A nanobody against coenzyme PQQ synthesis protein D

The starting design is a nanobody that rests all three of its complementarity-determining regions (CDRs) on a largely helical face of its target, coenzyme PQQ synthesis protein D from Hydrogenobacter thermophilus. All structures and effects on binding described here are a prediction model's plausible guesses, and none has been measured.

Target sequence: MIEYEKIPILKKGVVLRETANRKLLLIPEGYIELDDVSWDILRRCDGTKKLGEIIEELKSVYTGDPKIIEEDTLQLLMELKKECLLDFFSS

Starting nanobody: QVQLQESGGGLVQPGGSLRLSCAASGRISSTYVASWFRQAPGKEREFVAVAYGFAGYTFYADSVQGRFTVSRDDAKNTVYLQMNSLKPEDTAVYYCAIRPRSIFRPEYLYWGQGTQVTVSS

Residues are numbered sequentially along each chain, without an antibody numbering scheme. In the binder's CDR1, Ser30 and Thr31 hydrogen-bond to target Glu71 and Gln75, respectively. In CDR2, Tyr52 hydrogen-bonds to target Asp35, Phe54 lies among target Val37, Tyr62, Ile69 and Asp72, and Tyr57 covers target Asp36 and Val37. In CDR3, Arg101 forms salt bridges with target Asp35 and Asp72, Ser102 hydrogen-bonds to target Glu79, and Ile103 and Phe104 share a patch around target Ile32 and Leu80. Each mutant is built from the best design so far and compared with it; substitutions are always in the binder.

The mutant Phe104His comes out behind in the prediction. Phe104 lies against target Ile32, Leu80 and Leu85, with Glu79 and Glu83 alongside. Histidine keeps a flat ring but is smaller and more polar, which probably suits this greasy patch less well. The model cannot place the mutant reliably, so its new contacts are unknown.

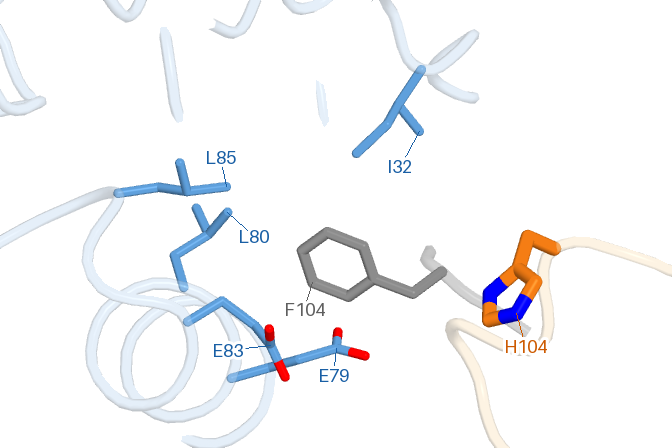
Phe104His overlaid on the earlier pose near target Ile32, Leu80 and Leu85, with the old side chain gray, the new one orange and target residues blue. Here and below, any dashes link polar atoms that lie close in one sampled model; the text goes by what most predictions agree on, which may be fewer bonds.

Phe104Glu is also predicted to weaken binding, and its position on the target is uncertain. It would put a negative charge against the same hydrophobic residues and near target Glu79 and Glu83, so both lost packing and repulsion are plausible costs.

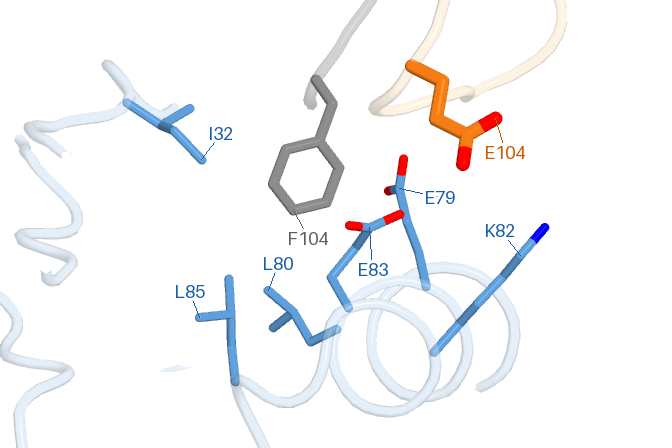
Phe104Glu overlaid on the earlier pose, with target Ile32, Glu79, Leu80, Lys82, Glu83 and Leu85.

For Phe54Arg/Arg101Lys/Phe104Pro, predicted affinity is lower. This mutant removes aromatic rings from both CDR2 and CDR3 and alters the residue that bridges target Asp35 and Asp72. No dependable arrangement emerges, and the loss cannot be assigned to any one substitution.

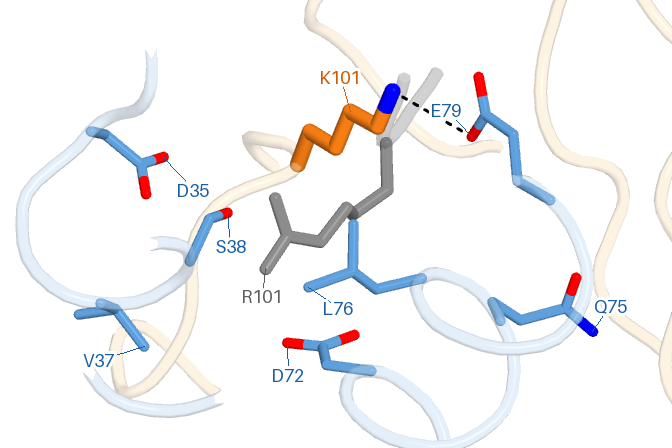
Arg101Lys in the triple mutant, with target Asp35, Ser38, Asp72 and Gln75.

Ser30Met/Phe54Arg/Phe104Val underperforms in silico. Methionine lacks the hydroxyl that Ser30 offers target Glu71, arginine brings charge into the mostly nonpolar surroundings of Phe54, and valine covers less surface than Phe104. Any of these could contribute, and the modelled complex is too uncertain to tell them apart.

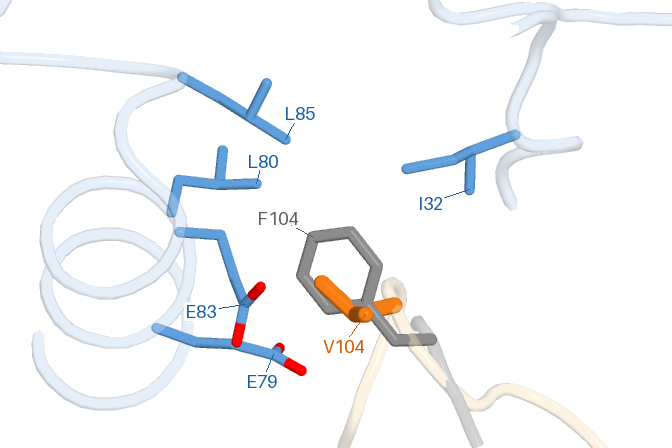
Phe104Val in the triple mutant, beside target Ile32, Leu80 and Leu85.

With Arg101Lys alone, the predicted effect is negative. Besides its salt bridges, Arg101 hydrogen-bonds to target Ser38 and makes a backbone-mediated hydrogen bond with target Gln75. Lysine preserves the charge, yet the mutant has no well-defined placement. The likely lesson is that this site needs the reach and the broad hydrogen-bonding edge of arginine's guanidinium group.

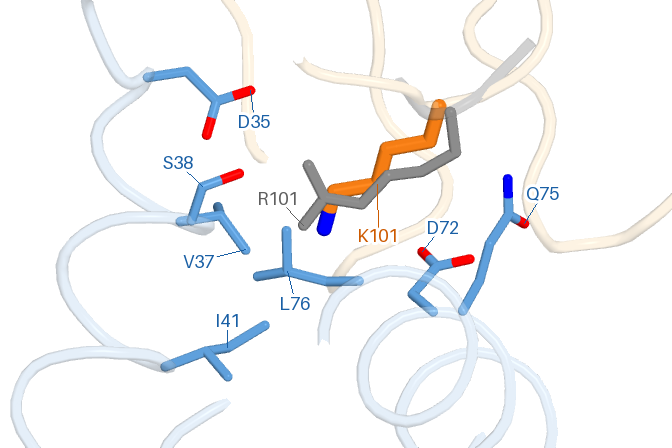
Arg101Lys among target Asp35, Ser38, Asp72, Gln75 and Leu76.

Ala55Gly comes out ahead in the prediction. In CDR2, Ala55 only grazes target Thr63 and Gly64, and Gly55 is similarly light against target Tyr62, Thr63 and Ile69. The neighboring binder residue, Phe54, now reaches target Leu58, however. Removing a methyl group and freeing the backbone may let the ring settle more deeply. Gly55 is carried forward.

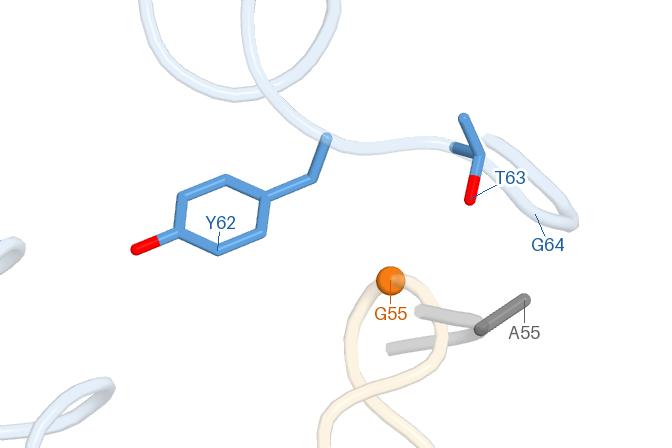
Ala55Gly near target Tyr62, Thr63 and Gly64.

On this new background, Phe104His is predicted to weaken binding greatly. The phenylalanine here contacts target Ile32, Glu79 and Glu83, whereas the histidine mutant again cannot be positioned with confidence. The change in CDR2 does not seem to relieve the need for a nonpolar ring in CDR3.

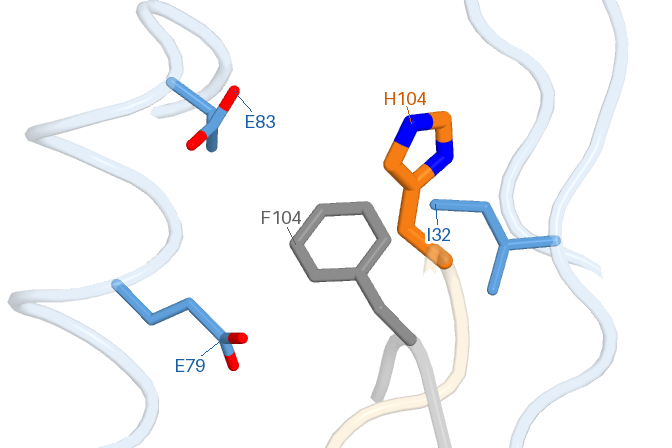
Phe104His overlaid on the earlier pose, with target Ile32, Glu79 and Glu83.

Gly53Met/Phe54Asp/Gly55His falls far behind in the prediction and leaves the complex ill-defined. Phe54 now occupies a pocket lined by target Val37, Ile41, Leu58, Tyr62, Ile69 and Asp72. Aspartate would bring a negative charge into this mostly hydrophobic space, while both flanking glycines, which only brush the target, acquire bulky side chains. Crowding, lost flexibility and charge could all play a part.

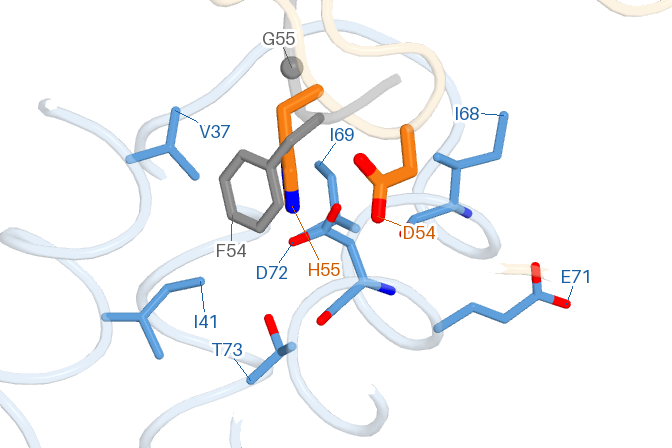
Phe54Asp and Gly55His overlaid on the earlier pose, near target Val37, Ile41, Ile69 and Asp72.

Predicted affinity is much lower for Phe104Asp. No trustworthy contacts can be read from the mutant, but a short acid is poorly equipped to cover target Ile32 and would probably be repelled by target Glu79 and Glu83. This agrees with the result for glutamate.

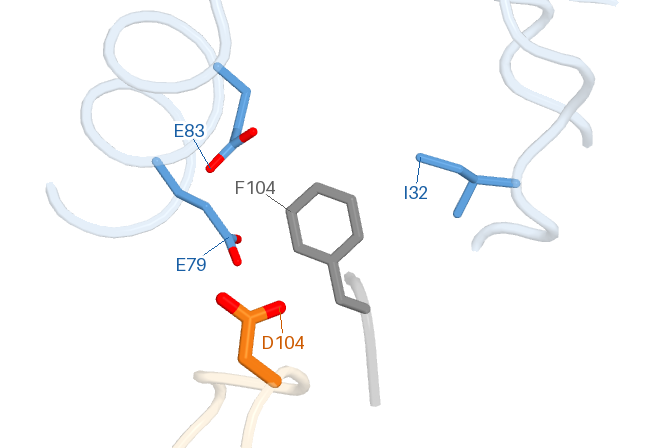
Phe104Asp overlaid on the earlier pose, beside target Ile32, Glu79 and Glu83.

Phe54Leu underperforms the best design so far in silico, with no reliable binding geometry. Leucine is hydrophobic, so greasiness alone appears insufficient. The larger, flat phenyl ring probably spans the pocket between target Val37, Leu58 and Tyr62 more completely.

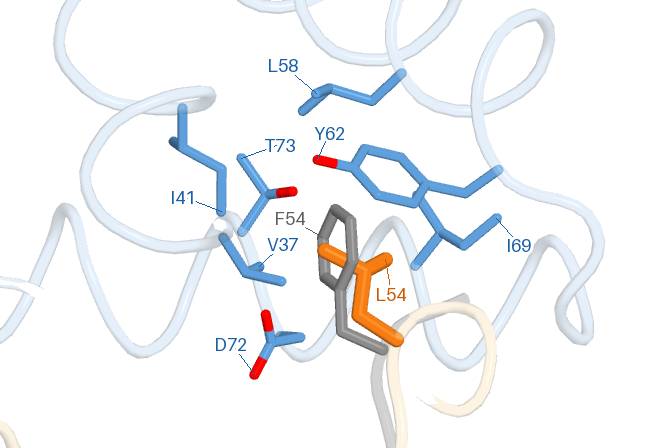
Phe54Leu with target Val37, Ile41, Leu58, Tyr62 and Ile69.

The predicted effect of Ser102Lys is negative. Ser102 hydrogen-bonds to target Glu79, and lysine might in principle turn that contact into a salt bridge, but the model finds no convincing placement. A small hydroxyl may fit this spacing better than a long, flexible amine, despite the complementary charge.

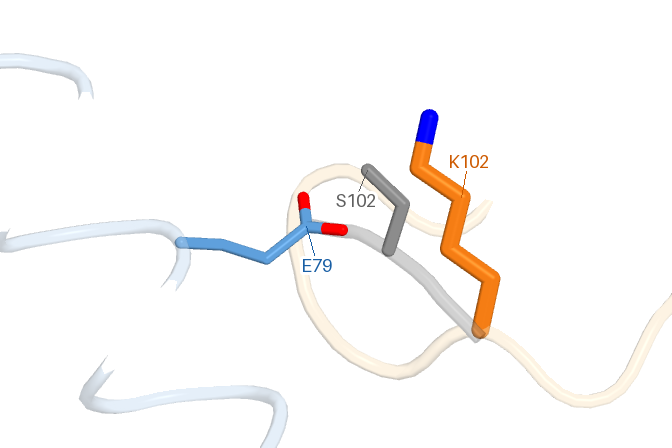
Ser102Lys next to target Glu79.

Ser30Trp/Phe54Met/Ser102Lys is predicted to weaken binding sharply. It removes the serine hydroxyls facing target Glu71 and Glu79 and exchanges the ring in the CDR2 pocket for a flexible chain. Ser102Lys is unfavorable alone, and the larger loss suggests a further cost from one or both of the others, though the structure is too uncertain to locate it.

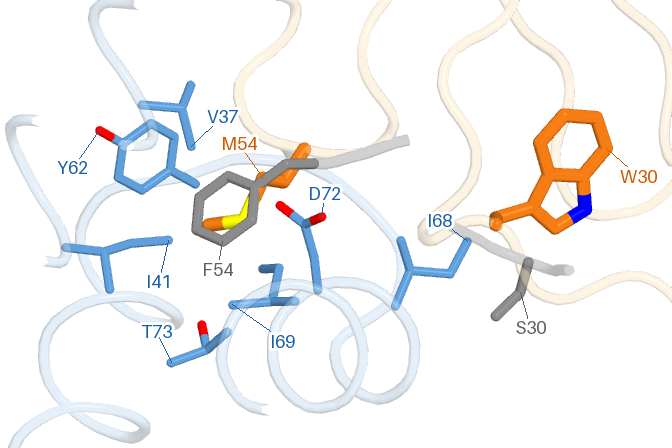
Phe54Met and Ser30Trp, with target Val37, Tyr62, Ile68, Ile69 and Asp72.

Val33Ile outperforms the best design so far in silico. Neither valine nor isoleucine at this CDR1 position touches the target consistently. The gains over the Gly55 design lie elsewhere: binder Ser30 rests against target Ile68, Tyr52 against target Val37, and Arg101 against target Gln75. The extra carbon may act indirectly by adjusting how the loops support one another. Ile33 is retained along with Gly55.

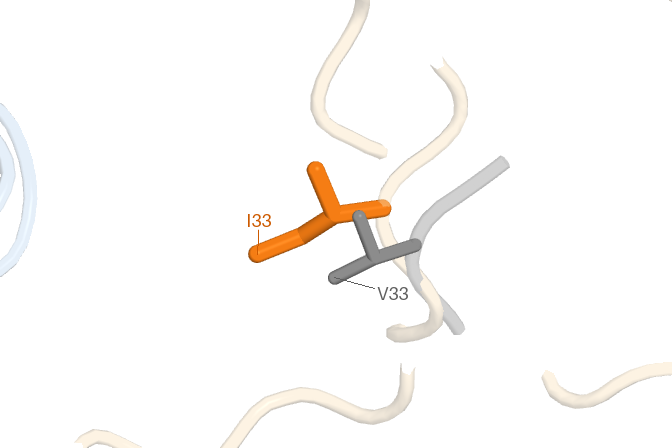
Val33Ile, with no target residue close enough to be drawn.

With Phe54Val, predicted affinity is far lower. Where phenylalanine contacts the pocket from target Val37 and Ile41 across to Leu58 and Tyr62, valine merely skims target Ile68. Its short, branched side chain apparently cannot reach inside, which fits the earlier loss with leucine.

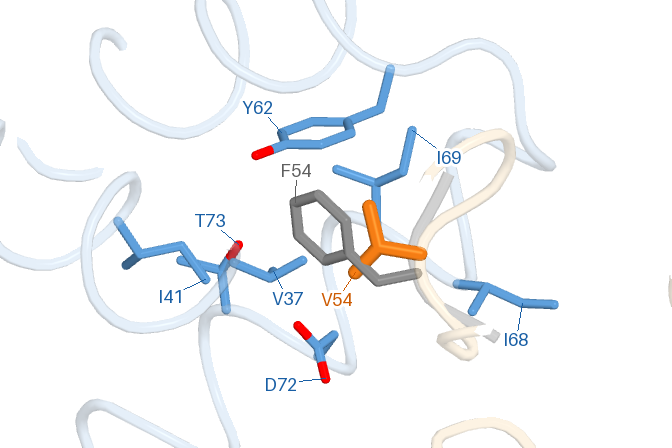
Phe54Val near target Val37, Ile41, Tyr62, Ile68 and Ile69.

Phe54Tyr/Arg101Asn/Ile103Val comes out far behind in the prediction. Tyrosine adds a hydroxyl to the pocket ring, asparagine cannot form the salt bridges to target Asp35 and Asp72, and valine shortens a side chain nestled among target Ile32, Leu34, Leu76 and Leu80. The mutant has no secure placement, and the result does not show whether tyrosine or valine would be tolerated alone.

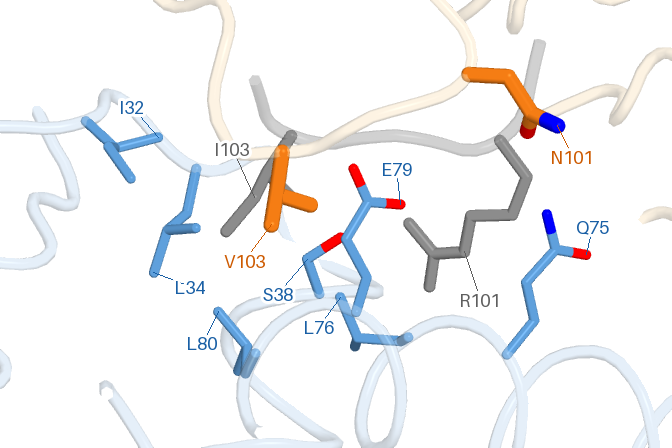
Ile103Val and Arg101Asn, with target Ile32, Leu34, Ser38, Gln75, Leu76 and Leu80.

Ser29His is predicted to weaken binding. Ser29 in CDR1 has no persistent contact with the target, and histidine adds only a glancing one with target Gln75. These contacts do not explain the loss.

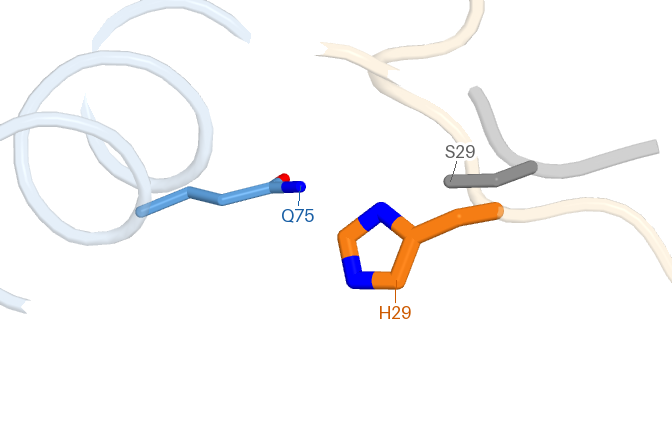
Ser29His near target Gln75.

For Phe54Arg/Tyr57Phe/Ser102Thr, the predicted effect is strongly negative, and the arrangement of the complex is unresolved. Tyr57 by now hydrogen-bonds to target Asp36, probably through the hydroxyl that phenylalanine lacks, and threonine adds bulk beside target Glu79. Arginine in the hydrophobic pocket is a reasonable suspect, but it is never tested alone.

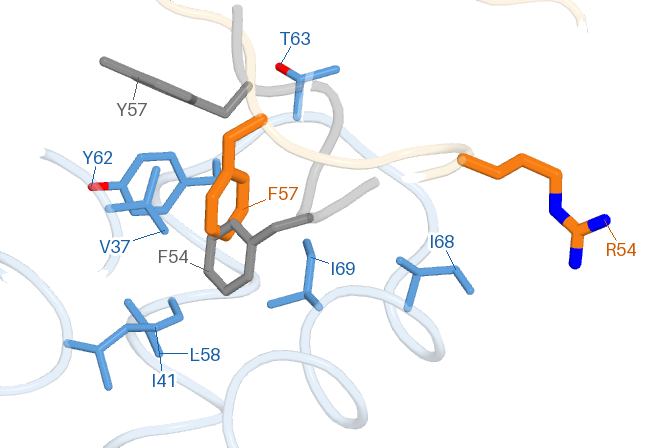
Tyr57Phe and Phe54Arg, with target Val37, Ile41, Leu58, Tyr62 and Ile69.

Ser29His/Tyr52His/Pro100Glu is predicted to strengthen binding. His29 again just brushes target Gln75. His52 keeps the contact with target Val37 but gives up tyrosine's hydrogen bond and packing with target Asp35, and binder Arg101 loses its salt bridge to that same aspartate. CDR3 position 100 stays clear of steady contact as either proline or glutamate. The contacts therefore do not account for the gain, although replacing proline could change the loop's shape. Since Ser29His alone is unfavorable, the benefit presumably comes from the other substitutions or from the combination. All three are carried forward.

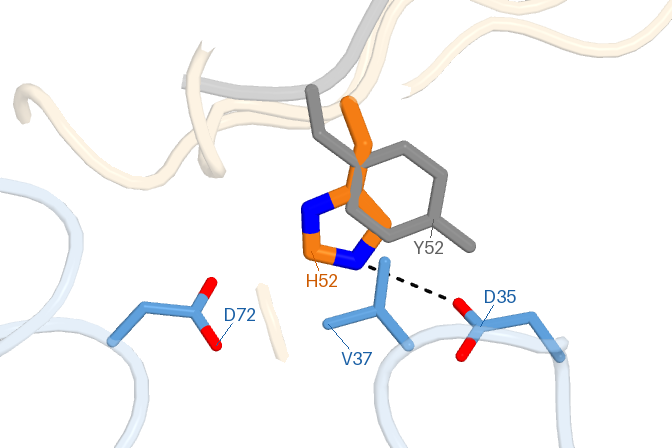
Tyr52His with target Asp35, Val37 and Asp72.

Leu109Ala leaves predicted affinity essentially unchanged. Neither side chain at this CDR3 position engages the target steadily, which is consistent with a neutral result. Leu109 stays.

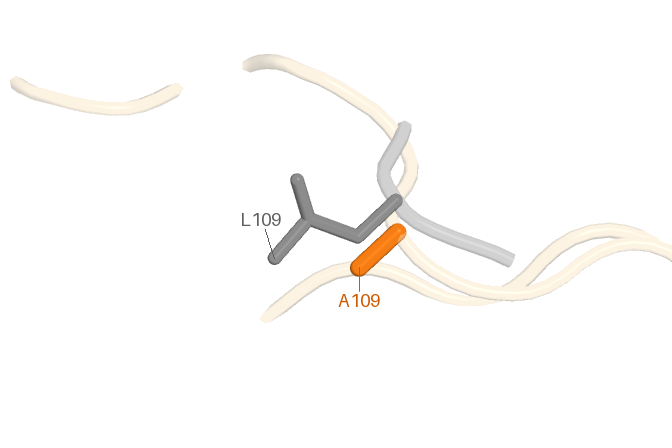
Leu109Ala, with no target residue near enough to be drawn.

The best design overall is Ser29His/Val33Ile/Tyr52His/Ala55Gly/Pro100Glu. It comes out far ahead of the starting design in the prediction, although the modelled interface is only moderately confident. In it, binder Arg99 forms a salt bridge with target Asp35, while Arg101 keeps its bridge to target Asp72.

Final nanobody: QVQLQESGGGLVQPGGSLRLSCAASGRIHSTYIASWFRQAPGKEREFVAVAHGFGGYTFYADSVQGRFTVSRDDAKNTVYLQMNSLKPEDTAVYYCAIRERSIFRPEYLYWGQGTQVTVSS

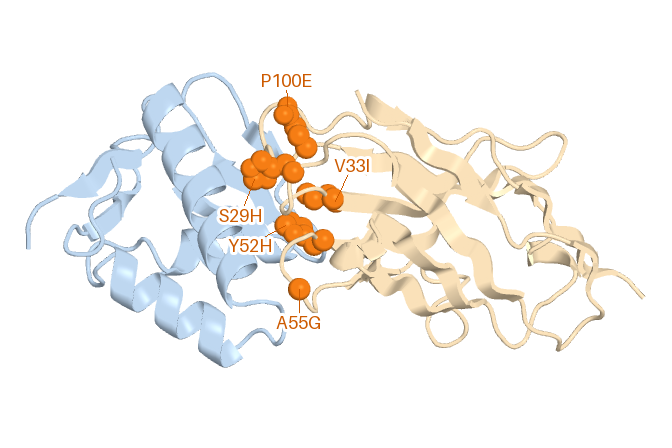
The whole final complex, with the target pale blue, the binder pale orange and side chains that differ from the start as orange spheres.

Against this target, the predictions favor two hydrophobic anchors with a positive charge between them. Binder position 54 prefers phenylalanine in the pocket formed by target Val37, Ile41, Leu58, Tyr62 and Ile69, with glycine beside it at 55. Phe104, accompanied by Ile103, covers the patch around target Ile32 and Leu80. Between the anchors, position 101 prefers arginine facing target Ser38 and Asp72. The best design also keeps polar side chains around the rim, with Ser30, Thr31, Tyr57 and Ser102 meeting target Glu71, Gln75, Asp36 and Glu79, respectively, though of these only Ser102 is tested alone.

The predictions disfavor smaller aliphatic residues at 54, histidine or acids at 104, and lysine at 101 or 102, even though the nearby target surface is acidic. They favor leaving the anchors intact and varying the positions around them, as with Ile33 and Gly55, where a residue that makes little contact itself may improve how its neighbors sit.